# Reading an antibody interface with the KH-like domain of Der

An asparagine near the start of a helix offers its amide, both a donor and an acceptor of hydrogen bonds, to two antibody loops at once. It belongs to the target, the KH-like domain of the GTPase Der from Hahella chejuensis. Every structure and outcome here is a computed prediction, not a measurement.

Target sequence: AKWSTNQLTTLLEDAVSQHQPPMVNGRRIKLRYAHQGGSNPPLIIVHGNQTDALPNSYKRYLENTFRKVLKVVGTPIRFEFRSGE

Starting antibody Fv: VH: QVQLVQSGAEVKKPGASVKVSCKAFGYTFGFYTIHWVRQAPGQGLEWVGWILPVFGYTRYAQKFQGRVTMTRDTSISTAYMELSRLRSDDTAVYYCARGLGEFSPRILGYWGQGTMVTVSS VL: DIQMTQSPSSVSASVGDRVTIACQASQSIDDFLNWYQQRPGKAPQLLIYKASTLQSGVPSRFSGSGSGTDFTLTINSLQPEDFATYYCQQSFTSPITFGGGTKLEIK

This is the structural model for those sequences.
Amino acid sequence: AKWSTNQLTTLLEDAVSQHQPPMVNGRRIKLRYAHQGGSNPPLIIVHGNQTDALPNSYKRYLENTFRKVLKVVGTPIRFEFRSGE
Amino acid sequence: QVQLVQSGAEVKKPGASVKVSCKAFGYTFGFYTIHWVRQAPGQGLEWVGWILPVFGYTRYAQKFQGRVTMTRDTSISTAYMELSRLRSDDTAVYYCARGLGEFSPRILGYWGQGTMVTVSS
Amino acid sequence: DIQMTQSPSSVSASVGDRVTIACQASQSIDDFLNWYQQRPGKAPQLLIYKASTLQSGVPSRFSGSGSGTDFTLTINSLQPEDFATYYCQQSFTSPITFGGGTKLEIK
């Protein structure tokens, strides 16, 4: 499947609005955008600051949100969380 | 080159429904979120909701939950907004809008011309 | 939801004046603040995004500044075509929300 950056970023922003990421070191973790990094299996890359500090429970929340909307059955979707810029 | 062209003005009675269309040109329709924003006469801008066209996934402002339905027909690159149980305070110009770019779905870079919906007895 | 408060609600000014419009967010939105211009009878048009970046085709007399909660739109040499209503809008989080607008009238 091919998903646009606009689609994935819309879903990311919706997920964050429903349940914000935590504060770490006095700053809220900010997730800026998401894009597809591969297609077999599909890979979604989430960019933000301090992503290595995201709790595993929050990562699972995001992953479940994406899986629900993208409706990929029987094929795992892989996720990477990257910090920078 | 991105262009959003909306259906014509509507006059409706209270209790009726209205369905406004928004036809997209100049880009891949399914790849971008479409927002709907309304403006009552002499008033400011009010966000109604958005739709992700390929998925049919929607988010509505709480004020409109239960009365608004956003749909699309991807084969003709057209988004729709239907508002039911119309009241006089639904009189407004209804705009569709698309995000500015791939990384900015919430910056409304491209707007339709607006559709006036008048609700009167 | 993030409330956006604009001031003033209206302003009258002369051609050539410098006009400043303020927008305040109820919580930090970093630089995710956008400005729209709406001429009478027309759809809004994006003027400035990410607080200070001018949209293509916008004259350089327009500028935006601010971050966090306090933002300004400045028109440095007001022209007759600038008669319009200006709206700020946060794009930091859903739902997106707009300020109440500032109507700029040319004396």
């Amino acid at each position: 499947a091919k998903w646009s950056t606009n689609q994935l970023t819309t879903l990311l922003e919706d997920a964050v609005s429903q349940h914000q990421p935590p504060m770490v070191n006095g700053r809220r973790i900010k997730l800026r955008y998401a894009h597809q990094g591969g297609s077999n299996p599909p890979l979604i890359i989430v960019h933000g600051n301090q992503t290595d500090a995201l709790p595993n429970s929050y990562k699972r929340y995001l992953e479940n949100t994406f899986r629900k909307v993208l409706k990929v059955v029987g094929t795992p979707i892989r996720f990477e969380f990257r910090s920078g810029e | 080159q991105v262009q959003l062209v909306q259906s014509g003005a509507e006059v409706k009675k209270p209790g009726a429904s209205v369905k406004v269309s928004c036809k997209a040109f100049g880009y891949t329709f399914g790849f971008y979120t479409i927002h709907w924003v309304r403006q009552a006469p002499g008033q400011g801008l009010e966000w109604v909701g958005w739709i992700l066209p390929v998925f049919g996934y929607t988010r509505y402002a709480q004020k409109f939950q239960g009365r608004v339905t956003m749909t699309r027909d991807t084969s003709i690159s057209t988004a729709y907004m239907e508002l039911s149980r119309l009241r006089s305070d639904d009189t407004a110009v209804y705009y569709c809008a698309r995000g500015l770019g791939e990384f900015s779905p919430r910056i409304l870079g491209y707007w339709g011309q607006g559709t006036m919906v008048t609700v009167s007895s | 939801d993030i409330q956006m408060t604009q001031s003033p609600s209206s302003v009258s000014a002369s051609v050539g004046d410098r006009v400043t419009i303020a927008c305040q967010a109820s919580q930090s939105i970093d630089d995710f603040l956008n400005w729209y211009q709406q001429r009478p009878g027309k759809a809004p048009q994006l003027l400035i995004y990410k607080a200070s970046t001018l949209q293509s085709g916008v004259p350089s007399r327009f500028s935006g500044s601010g971050s966090g909660t306090d933002f300004t739109l400045t028109i440095n040499s007001l022209q007759p075509e600038d008669f319009a209503t200006y709206y700020c809008q946060q794009s930091f989080t859903s739902p997106i929300t707009f300020g109440g607008g500032t109507k700029l009238e040319i004396k």

Numbering runs sequentially along each chain, without an antibody scheme. The asparagine is target Asn6, held by CDR-H1 and CDR-H3. Along the same helix, CDR-H2 covers target Gln7, Thr10, Leu11 and Asp14, while CDR-H3 reaches Glu13. The light chain touches target Ser17 and Lys30. Each variant is built on the running best, initially the starting design, and compared with it.

## Heavy-chain P105T

Heavy-chain Pro105, in CDR-H3, rests against target Thr9, Thr10 and Glu13. With threonine here, predicted binding is about the same, and the starting design stays. Thr105 touches target Asn6 and Thr9 and hydrogen-bonds to Glu13, but two CDR-H1 backbone hydrogen bonds disappear, perhaps cancelling the benefit.

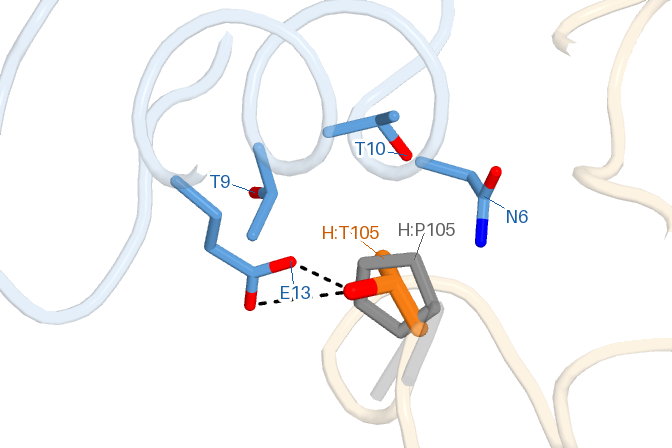
Heavy-chain P105T, with the old side chain gray, the new one orange, and target Asn6, Thr9, Thr10 and Glu13 blue. Only one of the repeated predictions is pictured each time, with dashes for its possible hydrogen bonds; some don't hold up in repeat predictions, and the text doesn't count them.

## Heavy-chain T33S+W50T+L52N+R106H

Heavy-chain Thr33 in CDR-H1 hydrogen-bonds to target Asn6 and Thr10, and Trp50 and Leu52 in CDR-H2 also cover Thr10. Arg106 in CDR-H3 forms a salt bridge with target Glu13. The modelled interface deteriorates.

In a shifted pose, heavy-chain Ser33 and Asn52 hydrogen-bond to target Asp14, Thr50 has no steady partner, and His106 touches only target Ser17. The new polar contacts probably cannot repay the lost packing and charge pairing.

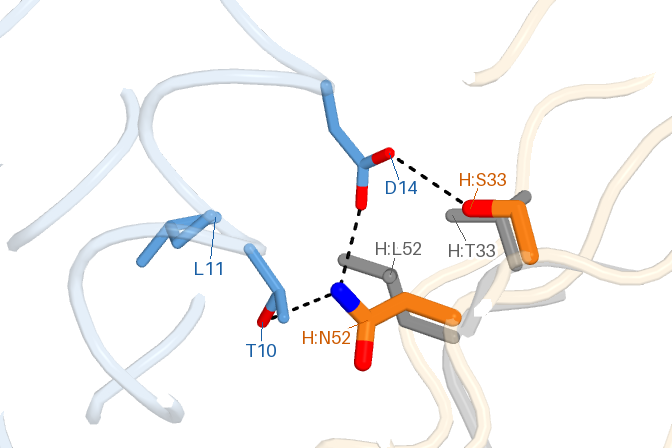
Heavy-chain L52N+T33S near target Thr10, Leu11 and Asp14, with the old binder overlaid on the new pose.

## Heavy-chain Y32N+Y57V+G101H+P105L

Heavy-chain Tyr32 and the Gly101 backbone hold target Asn6, while Pro105 lies along the helix. Tyr57 in CDR-H2 touches target Leu11 and Val69 and hydrogen-bonds to Asp14. The result is a large predicted loss, with no reliable placement of the antibody. Shrinking two aromatics may strip away packing, and histidine may crowd the space glycine occupies, but these effects cannot be separated.

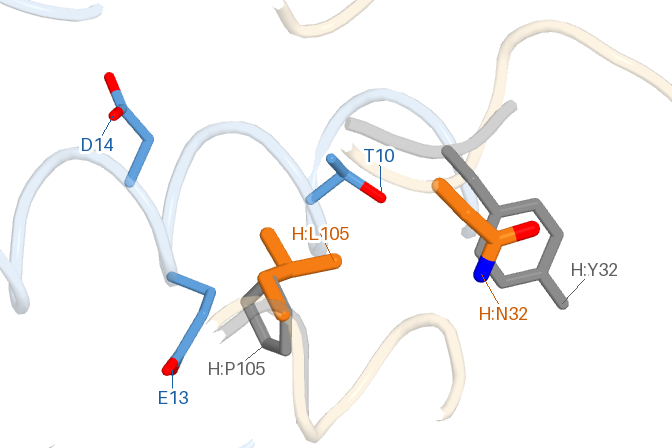
Heavy-chain P105L+Y32N near target Thr10, Glu13 and Asp14, with the old binder overlaid.

## Heavy-chain V54E+F55N

In CDR-H2, Val54 only grazes target Gln7, whereas Phe55 lies against Gln7 and a hydrophobic target patch of Trp3, Val69 and Leu70. Predicted binding holds level, and the pair is not kept. Both new residues touch Trp3; Glu54 hydrogen-bonds to Gln7, and Asn55 to the Val69 backbone. These bonds may offset the reduced packing and a lost hydrogen bond between heavy-chain Tyr57 and target Asp14.

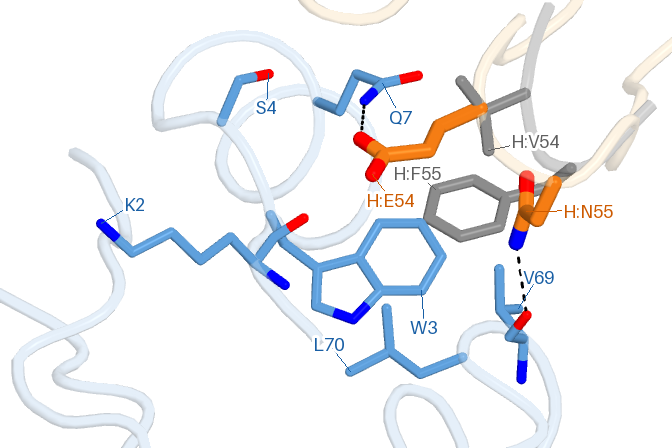
Heavy-chain V54E+F55N among target Trp3, Gln7, Val69 and Leu70.

## Heavy-chain F103N

Phe103 in CDR-H3 leans on target Thr5 and Tyr33. Asparagine leaves expected affinity essentially unchanged and is not carried forward. It still touches Tyr33, which suggests that an aromatic ring is dispensable here. Light-chain Lys50 also comes near the similarly charged target Arg32.

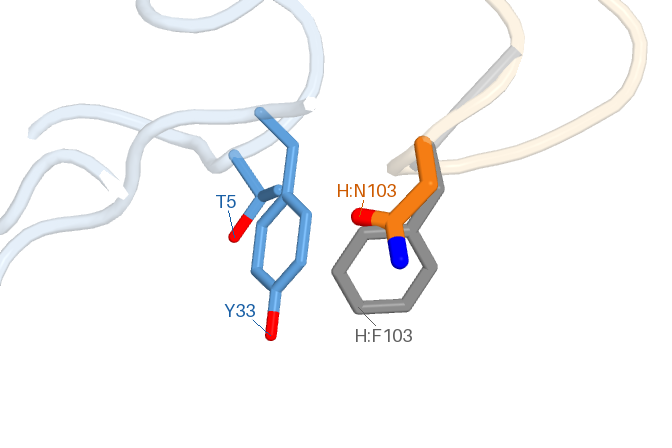
Heavy-chain F103N beside target Thr5 and Tyr33.

## Heavy-chain F31Q+W50Y+Y57M+R59F

Heavy-chain Phe31 contacts target Ser4. Heavy-chain Trp50, Tyr57 and Arg59 surround target Asp14, supplying packing, a hydrogen bond and a salt bridge, respectively. This variant is predicted to impair binding severely, and its pose is uncertain. A plausible reason is that neither methionine nor phenylalanine can replace the polar partners of the Asp14 carboxylate.

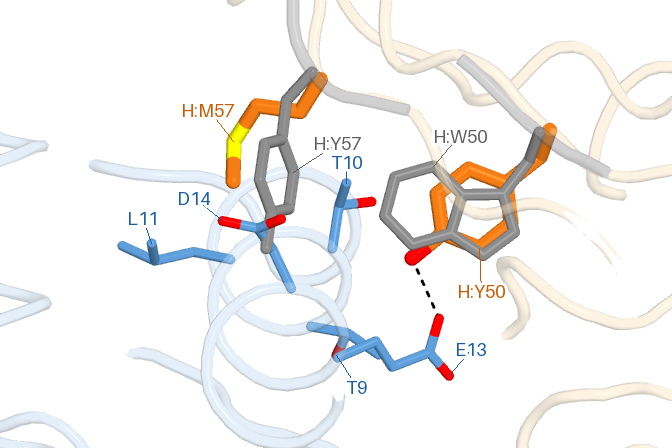
Heavy-chain Y57M+W50Y near target Thr10, Leu11 and Asp14, with the old binder overlaid.

## Heavy-chain G30D+L52I+Y57F+P105T

The backbone of heavy-chain Gly30 hydrogen-bonds to target Gln7. Heavy-chain Leu52 and Pro105 both touch target Thr10, and Tyr57 bonds to target Asp14. The modelled interface deteriorates sharply, leaving no trustworthy contacts to inspect. Phenylalanine lacks the hydroxyl that serves Asp14, which is one possible cause among four simultaneous changes.

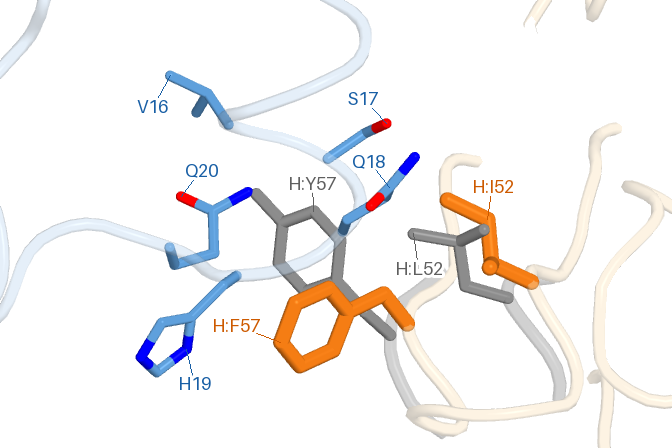
Heavy-chain Y57F+L52I with target Val16 through Gln20 and the old binder overlaid.

## Heavy-chain L52S + light-chain D30Q

Heavy-chain Leu52 covers target Gln7, Thr10 and Leu11, and light-chain Asp30 in CDR-L1 pairs with target Lys30. Together the substitutions are expected to reduce affinity greatly. No dependable pose emerges, possibly because a hydrophobic contact and a salt bridge are removed at once.

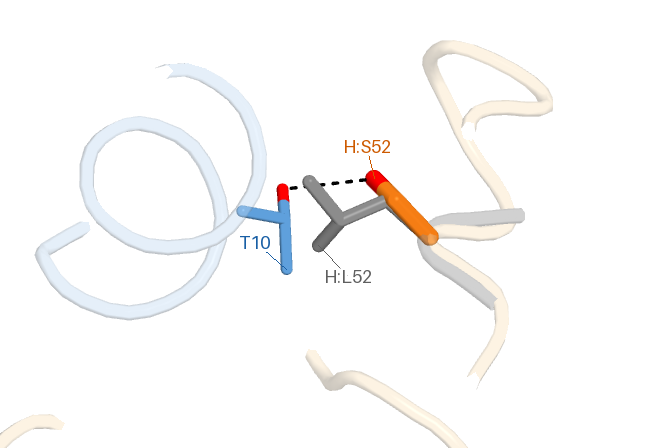
Heavy-chain L52S near target Thr10, with the old binder overlaid.

## Heavy-chain R106D

Besides its salt bridge with target Glu13, heavy-chain Arg106 hydrogen-bonds to that residue's backbone and to target Ser17. This single substitution brings a large predicted loss, and the antibody cannot be placed with confidence. Aspartate is shorter and opposite in charge, so repulsion from Glu13 probably replaces attraction.

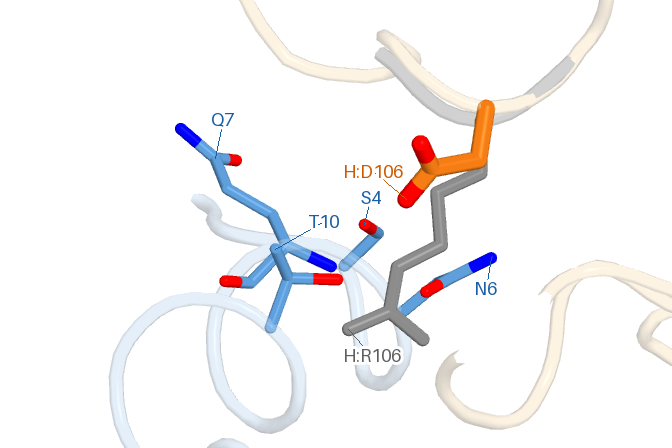
Heavy-chain R106D with target Ser4, Asn6, Gln7 and Thr10 and the old binder overlaid.

## Heavy-chain T33L+F55S

Heavy-chain Thr33 bonds to target Asn6 and Thr10, while Phe55 covers the target's hydrophobic patch. Predicted binding falls steeply, with no settled pose. Since position 55 has already accepted a polar residue alongside V54E, suspicion leans toward Leu33, which adds bulk and lacks a hydroxyl, though the pair does not isolate it.

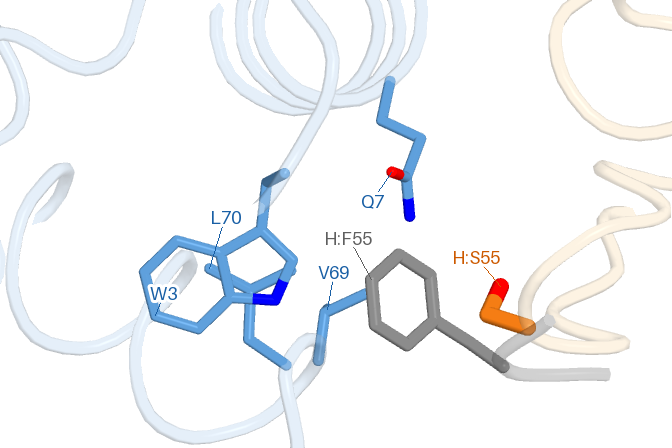
Heavy-chain F55S with target Trp3, Gln7, Val69 and Leu70.

## Heavy-chain V54T

Heavy-chain Val54 makes only glancing contact with target Gln7, and threonine exchanges one of its methyl groups for a hydroxyl. The modelled interface improves, making this variant the running best. Thr54 hydrogen-bonds to Gln7. The likely advantage is a polar partner for the target amide with almost no change in shape.

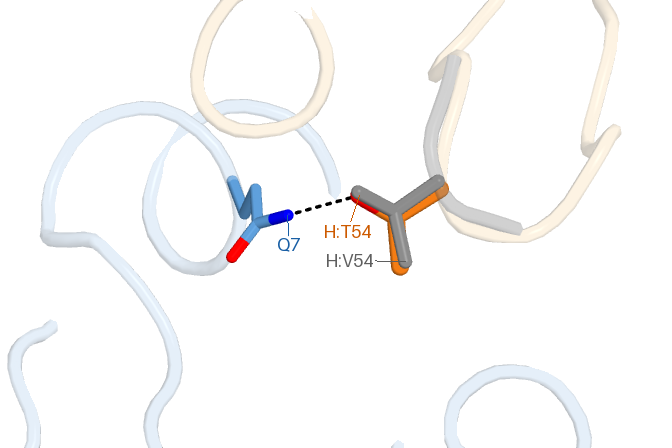
Heavy-chain V54T beside target Gln7.

## Heavy-chain F55L+F103R

Heavy-chain Phe55 spans target Trp3, Gln7, Val69 and Leu70, and Phe103 meets target Thr5 and Tyr33. There is no clear predicted gain or loss, so the running best stands. Leu55 retains only Leu70, and heavy-chain Tyr57 loses its bond to target Asp14. Arg103 may compensate by both touching and hydrogen-bonding to Tyr33, although it sits near the positive target Arg32.

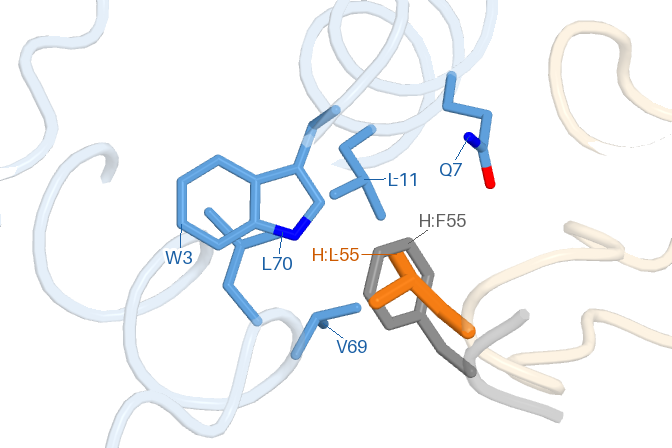
Heavy-chain F55L among target Trp3, Gln7, Leu11, Val69 and Leu70.

## Heavy-chain F55L+F103G

The same two phenylalanines, on the hydrophobic patch and on target Thr5 and Tyr33, now become leucine and glycine. Expected affinity drops markedly. Gly103 merely brushes target Thr5 and Thr9, and heavy-chain Gly30 and Thr54 lose their hydrogen bonds to target Gln7.

Only position 103 differs from the preceding variant, which implicates glycine in this setting. It has no side chain to reach Tyr33 and may also loosen the loop.

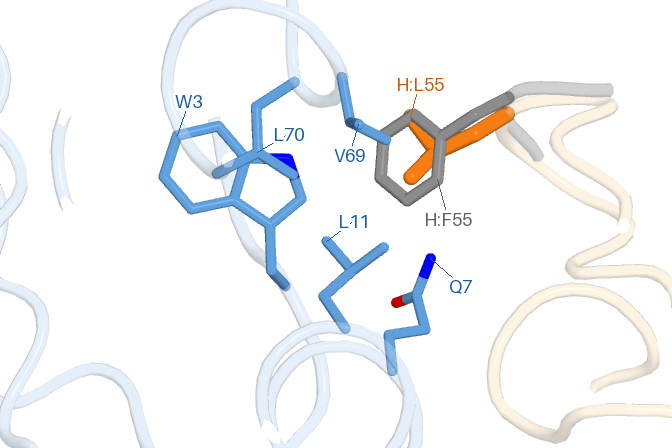
Heavy-chain F55L with target Trp3, Gln7, Leu11, Val69 and Leu70.

## Heavy-chain T33K+P105S

Heavy-chain Thr33 bonds to target Asn6 and Thr10, and Pro105 touches target Thr9, Thr10 and Glu13. A large predicted loss follows, and the binding geometry is unresolved. A long, charged lysine probably fits poorly where threonine sits close against the helix, though serine may contribute by making CDR-H3 more flexible.

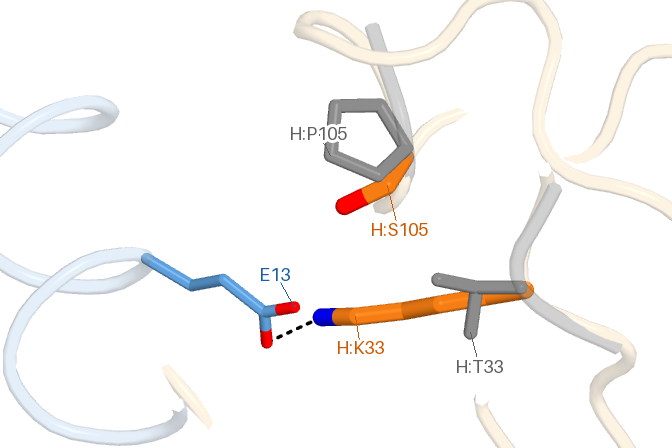
Heavy-chain T33K+P105S with target Glu13 and the old binder overlaid.

## Heavy-chain G30Y+Y32T+L52N+P105G

Heavy-chain Gly30 and Tyr32 contact target Gln7 and Asn6, respectively, while Leu52 and Pro105 present nonpolar surfaces to the target helix. The combination is predicted to impair binding greatly. Without a credible pose, contacts cannot explain the result, although lost packing across all three heavy-chain loops is a reasonable guess.

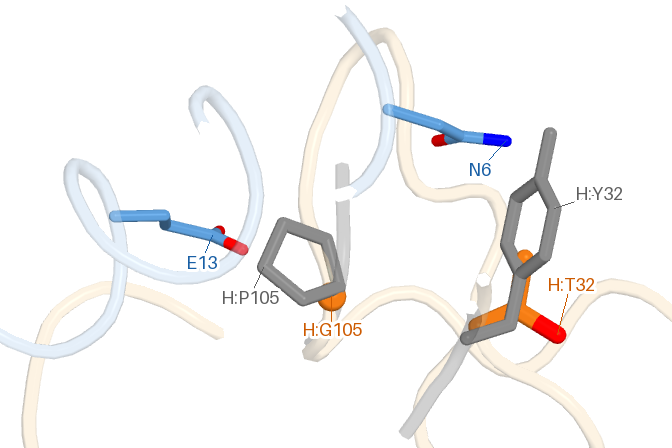
Heavy-chain P105G+Y32T near target Asn6 and Glu13, with the old binder overlaid.

## Heavy-chain G30D+T54G+F55L+P105T

Heavy-chain Gly30 and Thr54 both hydrogen-bond to target Gln7, Phe55 covers the hydrophobic patch, and Pro105 rests on the helix. The outcome is a slight predicted gain, and all four substitutions enter the running best.

Asp30 preserves the backbone bond, Gly54 nearly lets go of Gln7, and Leu55 touches target Leu70. Thr105 meets target Asn6 and Thr9 and hydrogen-bonds to Glu13. That bond may help, but P105T alone is neutral in the starting design, so the contacts do not fully explain the gain.

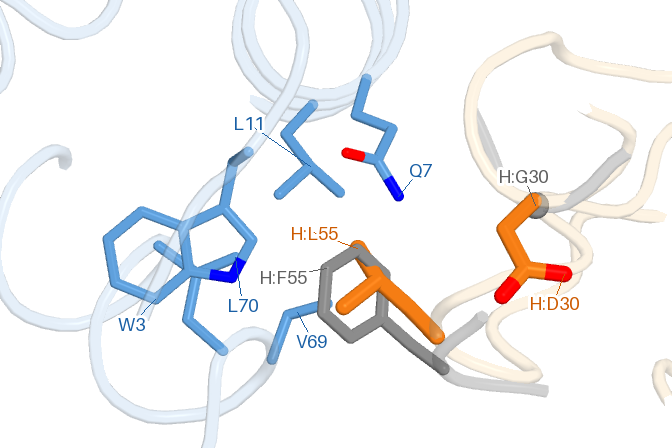
Heavy-chain F55L+G30D among target Trp3, Gln7, Leu11, Val69 and Leu70.

## Heavy-chain L52I+F103R

Heavy-chain Leu52 lies on target Gln7, Thr10 and Leu11, and Phe103 on target Thr5 and Tyr33. The pair is expected to enhance affinity slightly and is carried forward. Ile52 keeps all three partners, Arg103 touches and hydrogen-bonds to Tyr33, and heavy-chain Leu55 now reaches Leu11. Either the adjusted packing or the added bond could be responsible.

The running best now contains G30D, L52I and P105T. This points toward Y57F in the earlier variant that shares them, although positions 54, 55 and 103 also differ.

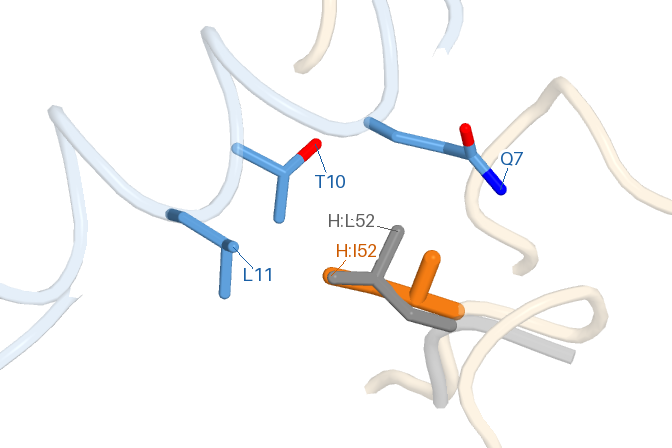
Heavy-chain L52I against target Gln7, Thr10 and Leu11.

## Heavy-chain R103V

Heavy-chain Arg103 engages target Tyr33 through both packing and a hydrogen bond. With valine, the modelled interface is about as good, and arginine stays. Val103 still touches Tyr33 without the bond, while heavy-chain Glu102 loses hydrogen bonds to the backbone of target Thr5 and Asn6. Reaching Tyr33 seems to matter more than bonding to it.

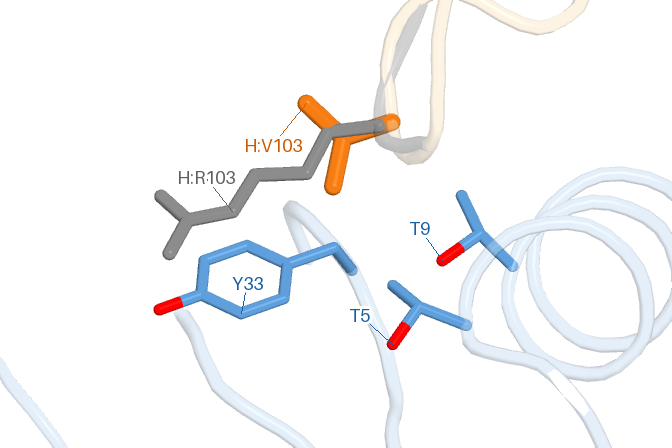
Heavy-chain R103V near target Thr5, Thr9 and Tyr33.

## Heavy-chain F31Q+T33Y

In CDR-H1, Phe31 contacts target Ser4, and Thr33 hydrogen-bonds to target Asn6 and Thr10. The modelled interface deteriorates severely, and the pair is discarded. Gln31 preserves the Ser4 contacts. Tyr33 of the heavy chain keeps its backbone bond to Asn6 but only packs where threonine makes two side-chain hydrogen bonds. Heavy-chain Ile52 also leaves target Gln7, and Glu102 loses two bonds to the target backbone. The bulky tyrosine is the likelier cause, though it is not tested alone.

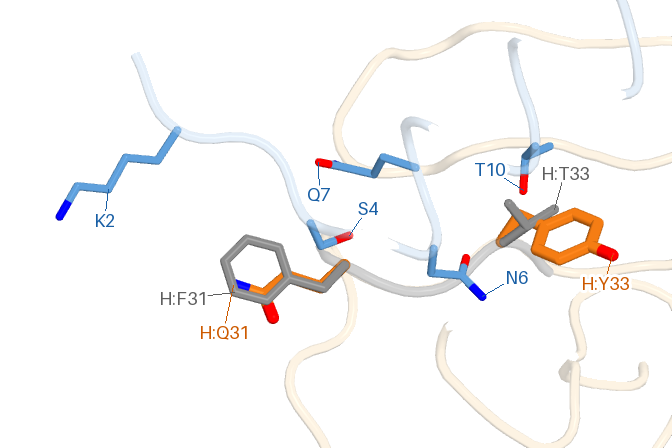
Heavy-chain F31Q+T33Y among target Ser4, Asn6, Gln7 and Thr10.

## The overall best design

The overall best carries heavy-chain G30D+L52I+T54G+F55L+F103R+P105T as they accumulate along the series, with the light chain unchanged; relative to the start, the change at position 54 is V54G. Together these amount to a large predicted gain over the starting design.

Final sequence: VH: QVQLVQSGAEVKKPGASVKVSCKAFGYTFDFYTIHWVRQAPGQGLEWVGWIIPGLGYTRYAQKFQGRVTMTRDTSISTAYMELSRLRSDDTAVYYCARGLGERSTRILGYWGQGTMVTVSS VL: DIQMTQSPSSVSASVGDRVTIACQASQSIDDFLNWYQQRPGKAPQLLIYKASTLQSGVPSRFSGSGSGTDFTLTINSLQPEDFATYYCQQSFTSPITFGGGTKLEIK

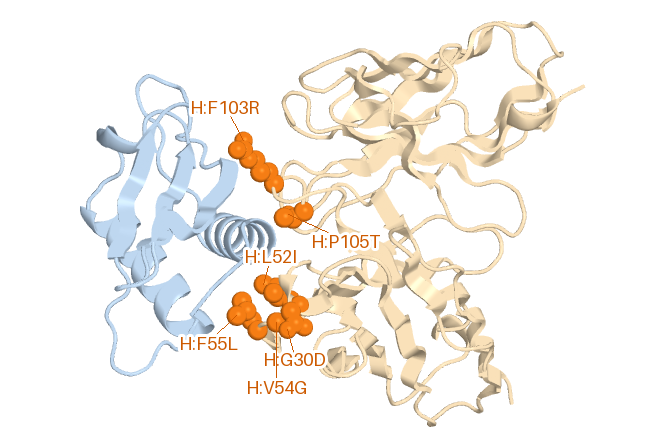
The whole final complex, with the target pale blue, the binder pale orange and side chains that differ from the start as orange spheres.

## What this target wants from a binder

The predictions favor close polar partners along the target helix. Heavy-chain Thr33 supplies a small hydroxyl-bearing side chain for target Asn6 and Thr10, supported by the CDR-H3 backbone at Asn6. Heavy-chain Arg106 supplies positive charge for target Glu13, and heavy-chain Trp50, Tyr57 and Arg59 enclose target Asp14. Of these side chains, only Arg106 is tested alone.

They also favor a branched hydrophobic residue, leucine or isoleucine, at heavy-chain position 52, and a side chain at 103 that reaches target Tyr33. Heavy-chain positions 54, 55 and 105 accept more varied chemistry, depending on the accompanying substitutions.

In the heavy chain, the predictions argue against negative charge at 106, glycine at 103, larger residues at 33, small polar residues at 52, and combinations that strip target Asp14 of its partners.